Variants of a nanobody designed against YukD

The target is YukD from Bacillaceae: MATQSHINVTVDFSLCQDGAYDVRIPIGQPVKQLIGNIIDALKLDVRKEELFAMQVPLKQLILADDDRIAAFPITNGDVLVVLPSTSARTNVS

The starting nanobody (VHH), numbered sequentially along its chain, is: QLQLVESGGGLVQAGGSMRLSCAASRNLNGYILGWHRQAPGKQRELVAKILDELEFYADSVKGRFTISRDNTKNTVYLQMNSLKVEDTAVYYCAATDRRGGYDYWGQGTQVTVSS

A model of the two together, with the target as the first chain:
């Protein structure tokens, strides 16, 4: 188990029509909670009710819902792309 | 009403460390907490902010400063390491209601870094 509790990453909301932000994030928090907290802290104009997935394209990883950063080989300097609700592979609604 | 009181500022040599504290008059749950600073003749700028365990830092302080909080003491901290003359400023504690209310500010504490 790593002794580190946080990592420094870029969180990219470009697929949600916003920008990218450098953030120090906790690695033990569920992804859906993490995304919501980032939106609140940055006061982004993004609907968060179905934003609960992110991907790390360079590592071919997708994290959703109760997944936690700590369970994946994600490291400082990675770019995490937040997926919009239609791209998060939730059912079409 | 939320009241914020900063402490811990003063004079420090470059390369040194200092810890600022910000005591709140009530529980800080539901607030985005932060530190800002204003050097003479410059605009007030964000230094760091924290929501839950999520932390943000200005580029100029990344790797040197750490924001943290102790909910049992209603207190937020700024640990400042490897201080530079450019860090000289009045440091303000700030709290923003997560639901969009008013921002609350402390009166500020002076940090002076001597060469």
């Amino acid at each position: 188990m790593a002794t580190q509790s946080h990592i420094n990453v870029t969180v990219d909301f470009s697929l949600c029509q916003d920008g990218a932000y450098d953030v120090r994030i906790p690695i033990g928090q569920p992804v859906k909670q993490l995304i919501g907290n980032i939106i609140d802290a940055l006061k982004l104009d993004v609907r968060k009710e179905e934003l609960f997935a992110m991907q790390v394209p360079l590592k071919q990883l997708i994290l959703a819902d109760d997944d936690r950063i700590a369970a994946f080989p994600i490291t400082n300097g990675d770019v995490l792309v937040v997926l919009p609700s239609t791209s998060a592979r939730t059912n079409v609604s | 009403q939320l009241q914020l009181v900063e402490s811990g500022g003063g004079l420090v040599q470059a390369g040194g460390s200092m810890r600022l504290s910000c005591a709140a008059s009530r529980n800080l749950n539901g607030y985005i907490l932060g530190w800002h600073r204003q050097a003479p003749g410059k605009q007030r700028e964000l230094v760091a902010k924290i929501l839950d365990e999520l932390e943000f830092y200005a580029d100029s302080v990344k790797g040197r400063f750490t924001i943290s909080r102790d909910n049992t003491k209603n207190t937020v901290y700024l640990q400042m390491n490897s201080l530079k003359v450019e860090d000289t400023a009045v440091y303000y504690c700030a709290a923003t209601d997560r639901r969009g209310g008013y921002d609350y500010w402390g009166q500020g504490t002076q940090v002076t870094v001597s060469s």

All structures and binding effects described here come from calculation, and none has been measured.

The first variant changes Phe56 to Val in CDR2 of the binder and is predicted to improve binding greatly. The starting design cannot be placed reliably on the target, whereas the variant takes up a defined position with Val56 against Leu42, in a target helix. The compact valine may fit where a phenyl ring is too bulky, although the starting model is too uncertain to show a clash. This variant becomes the template, the best design so far and the basis for further mutation.

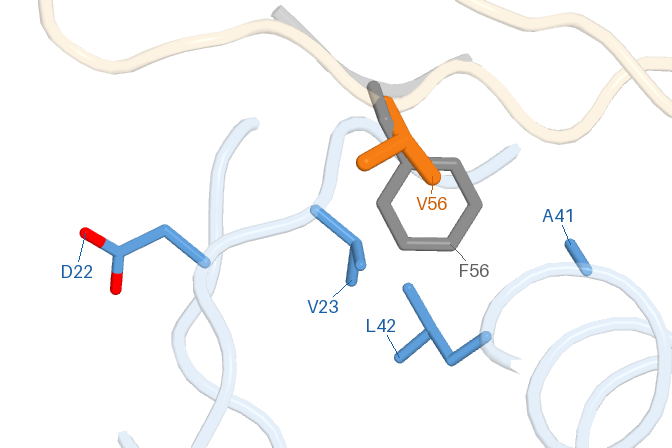
Phe56 to Val, with the old side chain in gray, the new one in orange, and target Asp22, Val23, Ala41 and Leu42 in blue. These views use one predicted model apiece and draw its polar contacts as dashes; only those that persist from model to model count as bonds in the text.

With Asp103 to Glu in CDR3, computed binding goes up. The mutation keeps the negative charge and lengthens the side chain by a methylene group. Neither residue makes a persistent contact with the target, so the contacts do not explain the gain. Glu103 joins the template.

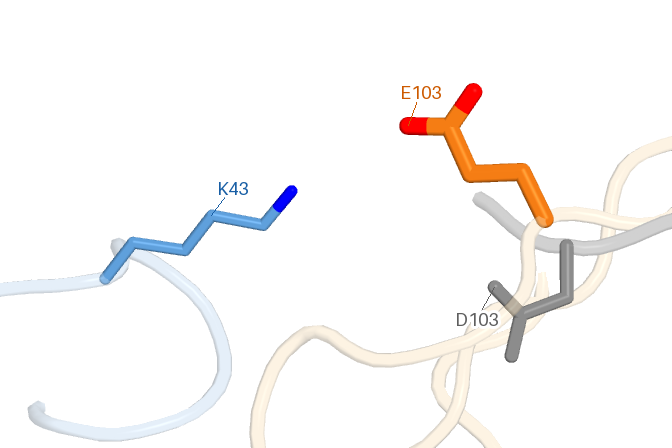
Binder Asp103 to Glu, shown with target Lys43.

Glu53 to Thr in CDR2 is strongly disfavored by the calculation. In the template, Glu53 forms a backbone hydrogen bond to target His6 and rests against target Pro26, but with threonine the binder has no reliable placement. Branching close to the main chain may disturb the loop shape that these contacts need. The template keeps Glu53.

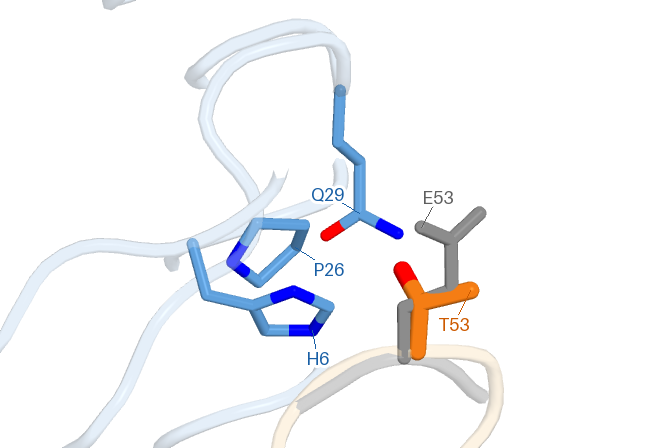
Binder Glu53 to Thr, shown with target His6, Pro26 and Gln29.

Tyr102 to Glu in CDR3 is expected to help. Neither the aromatic ring nor the carboxylate engages the target consistently, and elsewhere binder Leu54 loses its contact with target Ile25. These changes offer no clear reason for the improvement. The mutation is carried forward, giving a template with Val56, Glu102 and Glu103.

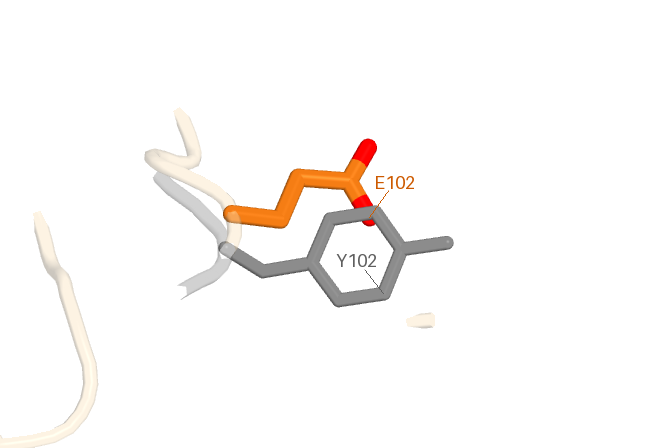
Binder Tyr102 to Glu, with no target residue near enough to be drawn.

Changing Asp52 to Ile in CDR2 is predicted to impair binding severely. The aspartate hydrogen bonds to target Gln29, in a loop, and to target Gln33 and Asn37, in a helix. Isoleucine only grazes Gln29 and Asn37. This patch of amide side chains appears to need a polar partner, a role that a hydrocarbon side chain cannot fill. Asp52 is retained.

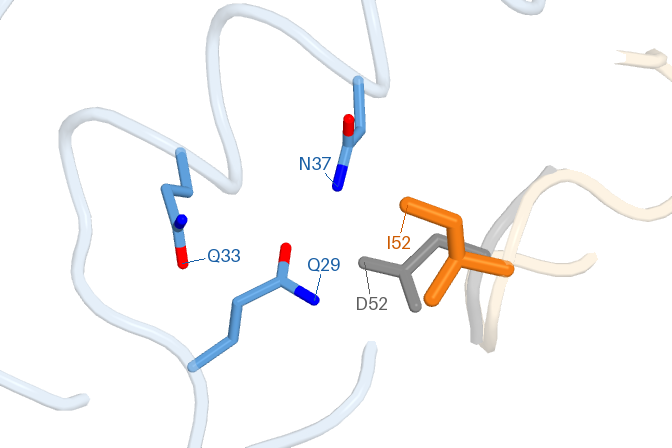
Binder Asp52 to Ile, shown with target Gln29, Gln33 and Asn37.

Glu53 to Thr is next tried on the template that carries Glu102, and computed binding again falls sharply. The arrangement in which Glu53 meets target His6 and Pro26 gives way to an uncertain complex. The change in CDR3 evidently does not make threonine acceptable here, and Glu53 stays.

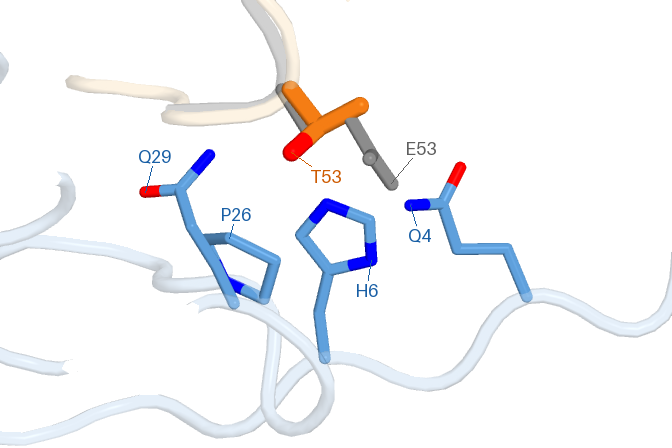
Binder Glu53 to Thr, shown with target Gln4, His6, Pro26 and Gln29.

Asp52 to Gly is expected to hurt badly. Glycine removes the side chain that faces target Gln29, Gln33 and Asn37, and the calculation no longer settles on a binding mode. Added loop flexibility may contribute. However, since both a bulky residue and the smallest one fare poorly, the simplest inference is that the hydrogen bonds of aspartate matter. The template is unchanged.

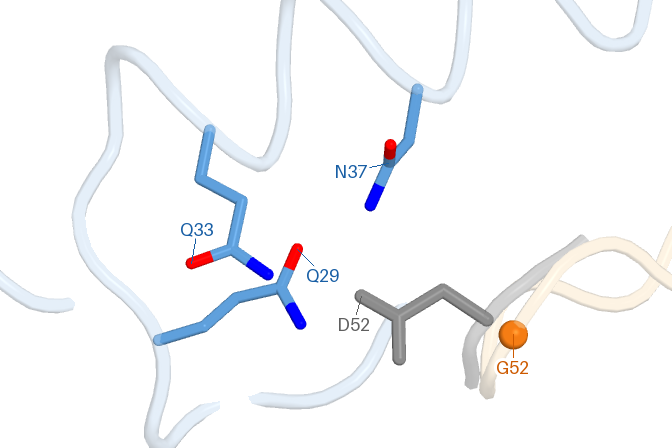
Binder Asp52 to Gly, shown with target Gln29, Gln33 and Asn37.

The calculation disfavors Leu51 to Val in CDR2. Leucine lies across Asn37, Asp40 and Ala41 on the target helix, while the shorter valine keeps Asn37 and Ala41 but does not reach Asp40. Elsewhere, binder Ile32 shifts from target Ala41 to Asp40, binder Leu54 regains target Ile25, and binder Lys49 comes near the similarly charged target Lys43. Reduced coverage of the helix, perhaps with some repulsion, could account for the loss. Leu51 is kept.

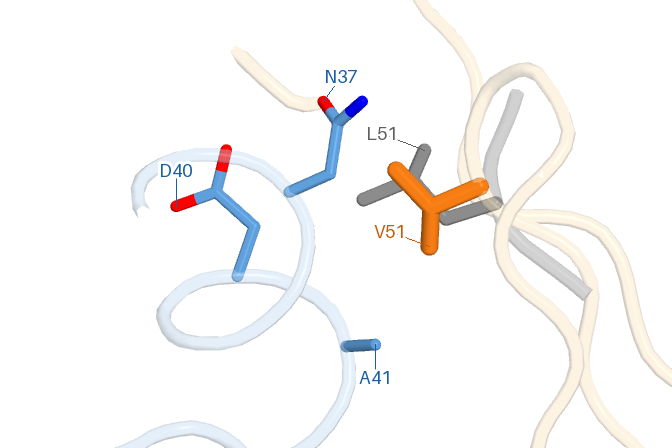
Binder Leu51 to Val, shown with target Asn37, Asp40 and Ala41.

For Leu51 to Asn, computed binding goes down steeply. The contacts of leucine with target Asn37, Asp40 and Ala41 cannot be followed into the variant, whose position on the target is unresolved. Asparagine is close to leucine in size but polar, and it costs more than valine does, which suggests that nonpolar character is important here. The variant is set aside.

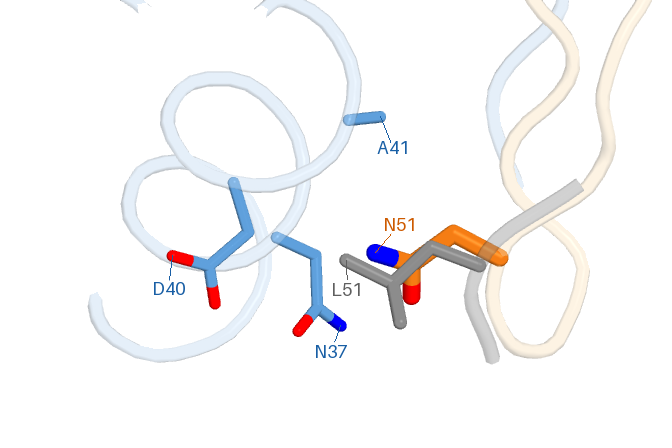
Binder Leu51 to Asn, shown with target Asn37, Asp40 and Ala41.

Lys49 to Val in CDR2 is predicted to impair binding greatly. Lysine lies against target Ala41 and hydrogen bonds to its backbone, whereas valine makes only marginal contact with that residue. Binder Ile32, Leu54 and Val56 gain contacts with target Asp40, Ile25 and Val23, respectively, but binder Asp52 loses its hydrogen bond to target Asn37 and binder Tyr57 leaves target Arg24. The site seems to need the reach and hydrogen bond donor of lysine, which remains in the template.

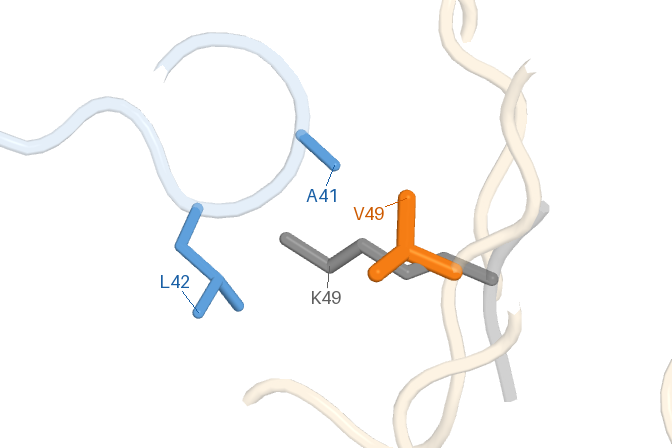
Binder Lys49 to Val, shown with target Ala41 and Leu42.

Arg98 to Glu, a charge reversal in CDR3, is heavily disfavored by the calculation. Arginine hydrogen bonds to target Asn37 and lies against target Asp40, forming a salt bridge with it, although it also sits near the positive target Lys48. Glutamate loses these interactions and puts a negative charge beside Asp40. The hydrogen bond from binder Asp52 to Asn37 disappears too. Losing the salt bridge and hydrogen bonds is the likely cause, with repulsion possibly adding to it. Arg98 is retained.

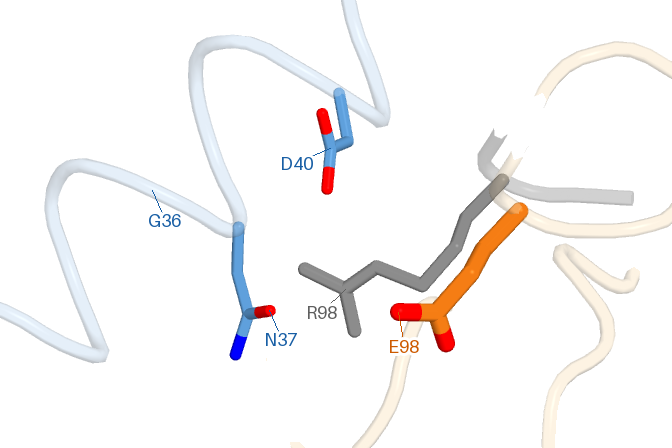
Binder Arg98 to Glu, shown with target Gly36, Asn37 and Asp40.

Arg98 to Ser also brings a large drop in computed binding. Serine only brushes target Asp40 and replaces neither the salt bridge nor the hydrogen bond to target Asn37. Binder Asp52 again loses its bond to Asn37, while binder Leu54 picks up target Ile25. Because serine is neutral, repulsion alone cannot explain both results at this position, and the interactions of arginine itself appear to be needed. The template stays as it is.

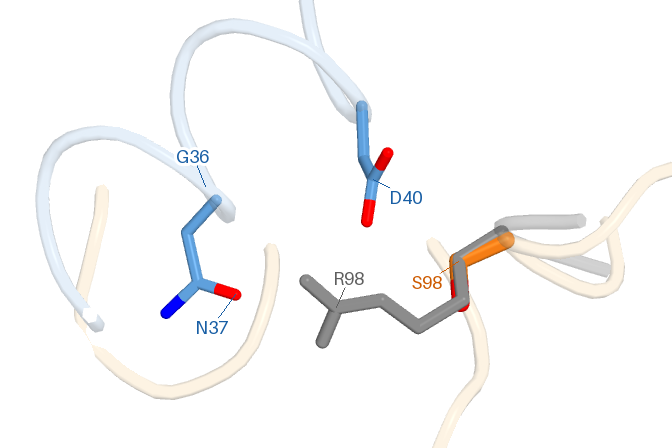
Binder Arg98 to Ser, shown with target Gly36, Asn37 and Asp40.

Tyr57 to Asp in CDR2 is expected to hurt a great deal. Tyrosine rests against Arg24 on a target strand. Aspartate could in principle pair with that arginine, yet it makes no lasting contact with the target. It is probably too short, and it lacks the broad aromatic surface that suits an arginine side chain. The template keeps Tyr57.

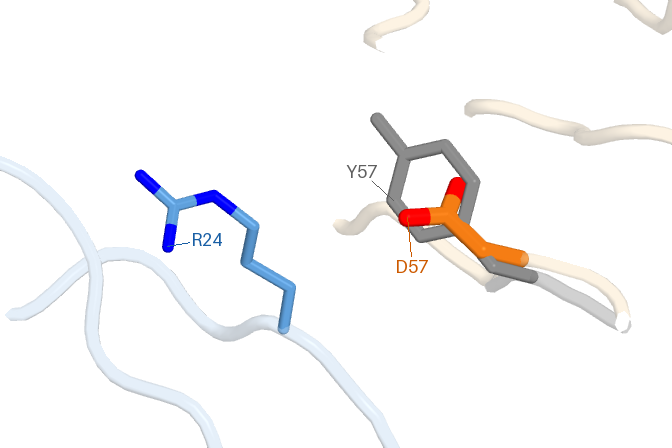
Binder Tyr57 to Asp, shown with target Arg24.

Leu51 to Ser is predicted to impair binding severely. Where leucine covers target Asn37, Asp40 and Ala41, serine makes only glancing contact with Asn37 and Ala41. Binder Ile32 gains target Asp40 and binder Leu54 gains target Ile25, but binder Tyr57 loses target Arg24. Among the positive charges, binder Lys49 approaches target Lys43 as binder Arg98 moves away from target Lys48. Taken with valine and asparagine, serine suggests that position 51 needs both length and hydrophobicity, and Leu51 stays.

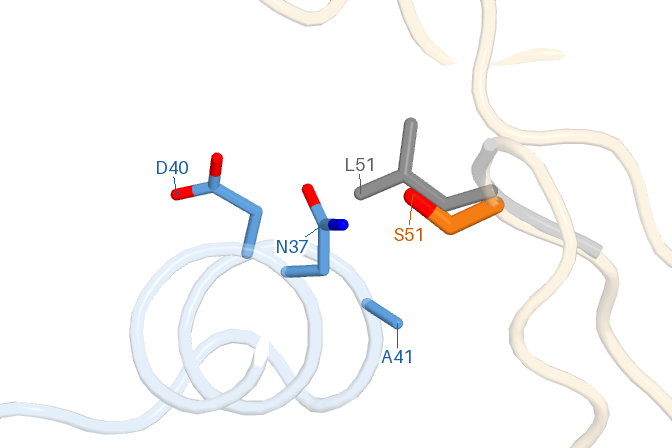
Binder Leu51 to Ser, shown with target Asn37, Asp40 and Ala41.

With Leu54 to Ile in CDR2, computed binding goes down by a large margin. Leucine spans Val23 on a target strand and Asn37 and Ile38 on the target helix. Isoleucine keeps the helix contacts, loses Val23 and adds target Ile25, Pro26 and Ala41. Its neighbors also adjust: binder Ile32 moves from target Ala41 to Lys43, binder Glu53 leans on target His6, binder Leu51 leaves target Asn37, and binder Asp52 loses its hydrogen bond to target Gln33. The different branching may displace the loop at a cost that the added contacts do not repay. Leu54 is kept.

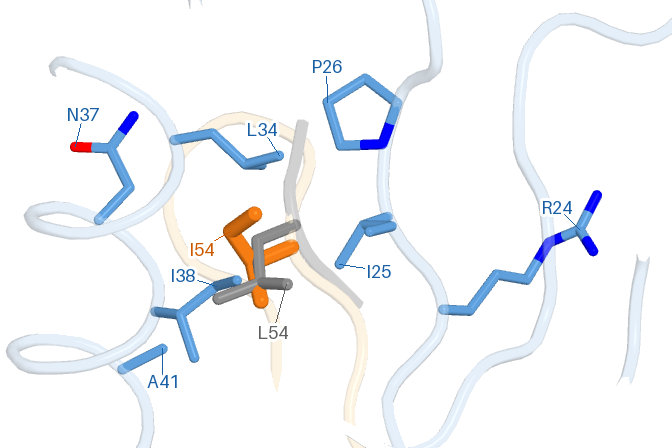
Binder Leu54 to Ile, shown with target Arg24, Ile25, Pro26, Leu34, Asn37, Ile38 and Ala41.

The calculation strongly disfavors Ile32 to Asn in CDR1. Nonpolar contact with target Ala41 is exchanged for a hydrogen bond to the backbone of the same residue, and binder Arg98 no longer lies closely against target Asp40. The new bond probably fails to offset the lost packing and the cost of withdrawing an amide from water. Ile32 remains.

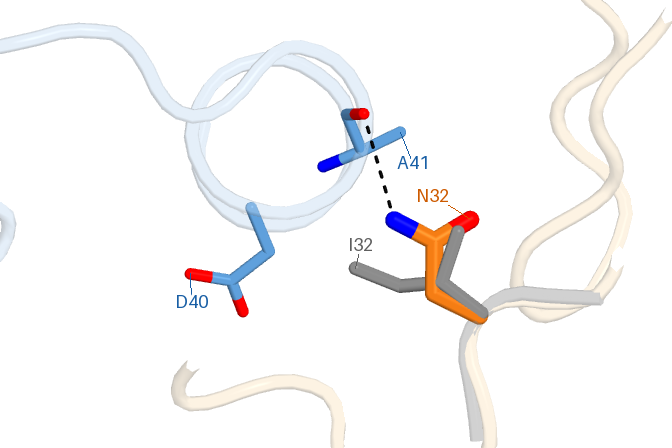
Binder Ile32 to Asn, shown with target Asp40 and Ala41.

Glu55 to Ala in CDR2 is expected to hurt binding greatly. Glutamate lies along target Arg24 and forms a salt bridge with it, while their backbones share a hydrogen bond. With alanine, no dependable model of the complex emerges. Alanine could still make the backbone bond, so the charge and length of the glutamate side chain probably help hold this segment against the target strand. The mutation is not adopted.

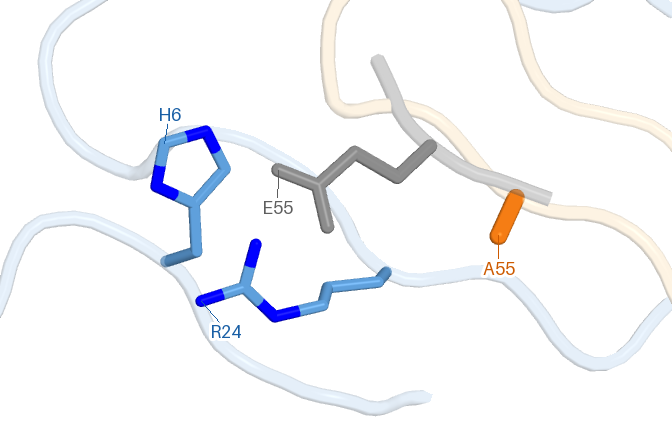
Binder Glu55 to Ala, shown with target His6 and Arg24.

The best design overall combines Phe56 to Val, Tyr102 to Glu and Asp103 to Glu. It is predicted to bind far better than the starting nanobody, and its interface is modelled with confidence.

Its sequence is: QLQLVESGGGLVQAGGSMRLSCAASRNLNGYILGWHRQAPGKQRELVAKILDELEVYADSVKGRFTISRDNTKNTVYLQMNSLKVEDTAVYYCAATDRRGGEEYWGQGTQVTVSS

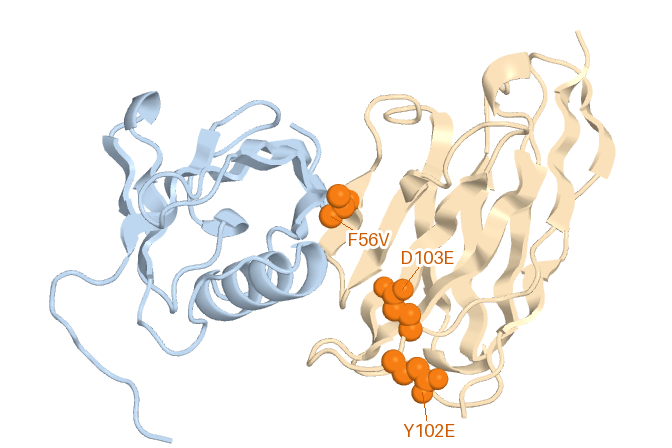
The whole final complex, with the target in pale blue, the binder in pale orange, and the changed side chains Val56, Glu102 and Glu103 as orange spheres.

Against YukD, the predictions favor an interface carried mainly by CDR2, with support from binder Ile32 and Arg98. The target helix calls for nonpolar side chains of particular shapes: binder Ile32 on target Ala41, Leu51 across target Asn37, Asp40 and Ala41, Leu54 between target Val23 and Ile38, and a compact Val56 on target Leu42. Around these, the favored polar residues in the binder are Asp52 for hydrogen bonds to target Gln29, Gln33 and Asn37, Lys49 for reaching the backbone of target Ala41, and Arg98 for pairing with target Asp40. Along the target strands, the calculation prefers binder Glu53 beside target His6, and the acidic Glu55 and aromatic Tyr57 against target Arg24. Glutamate is also favored at binder positions 102 and 103, for reasons the contacts do not show.

The predictions argue against polar residues at binder positions 32 and 51, phenylalanine at 56, and the beta-branched replacements tried at 49 and 51 through 54. They likewise disfavor giving up the charged side chains at 49, 52, 53, 55 and 98 or the ring at 57. In these models, preserving the fit of the existing side chains counts for more than gaining contacts elsewhere.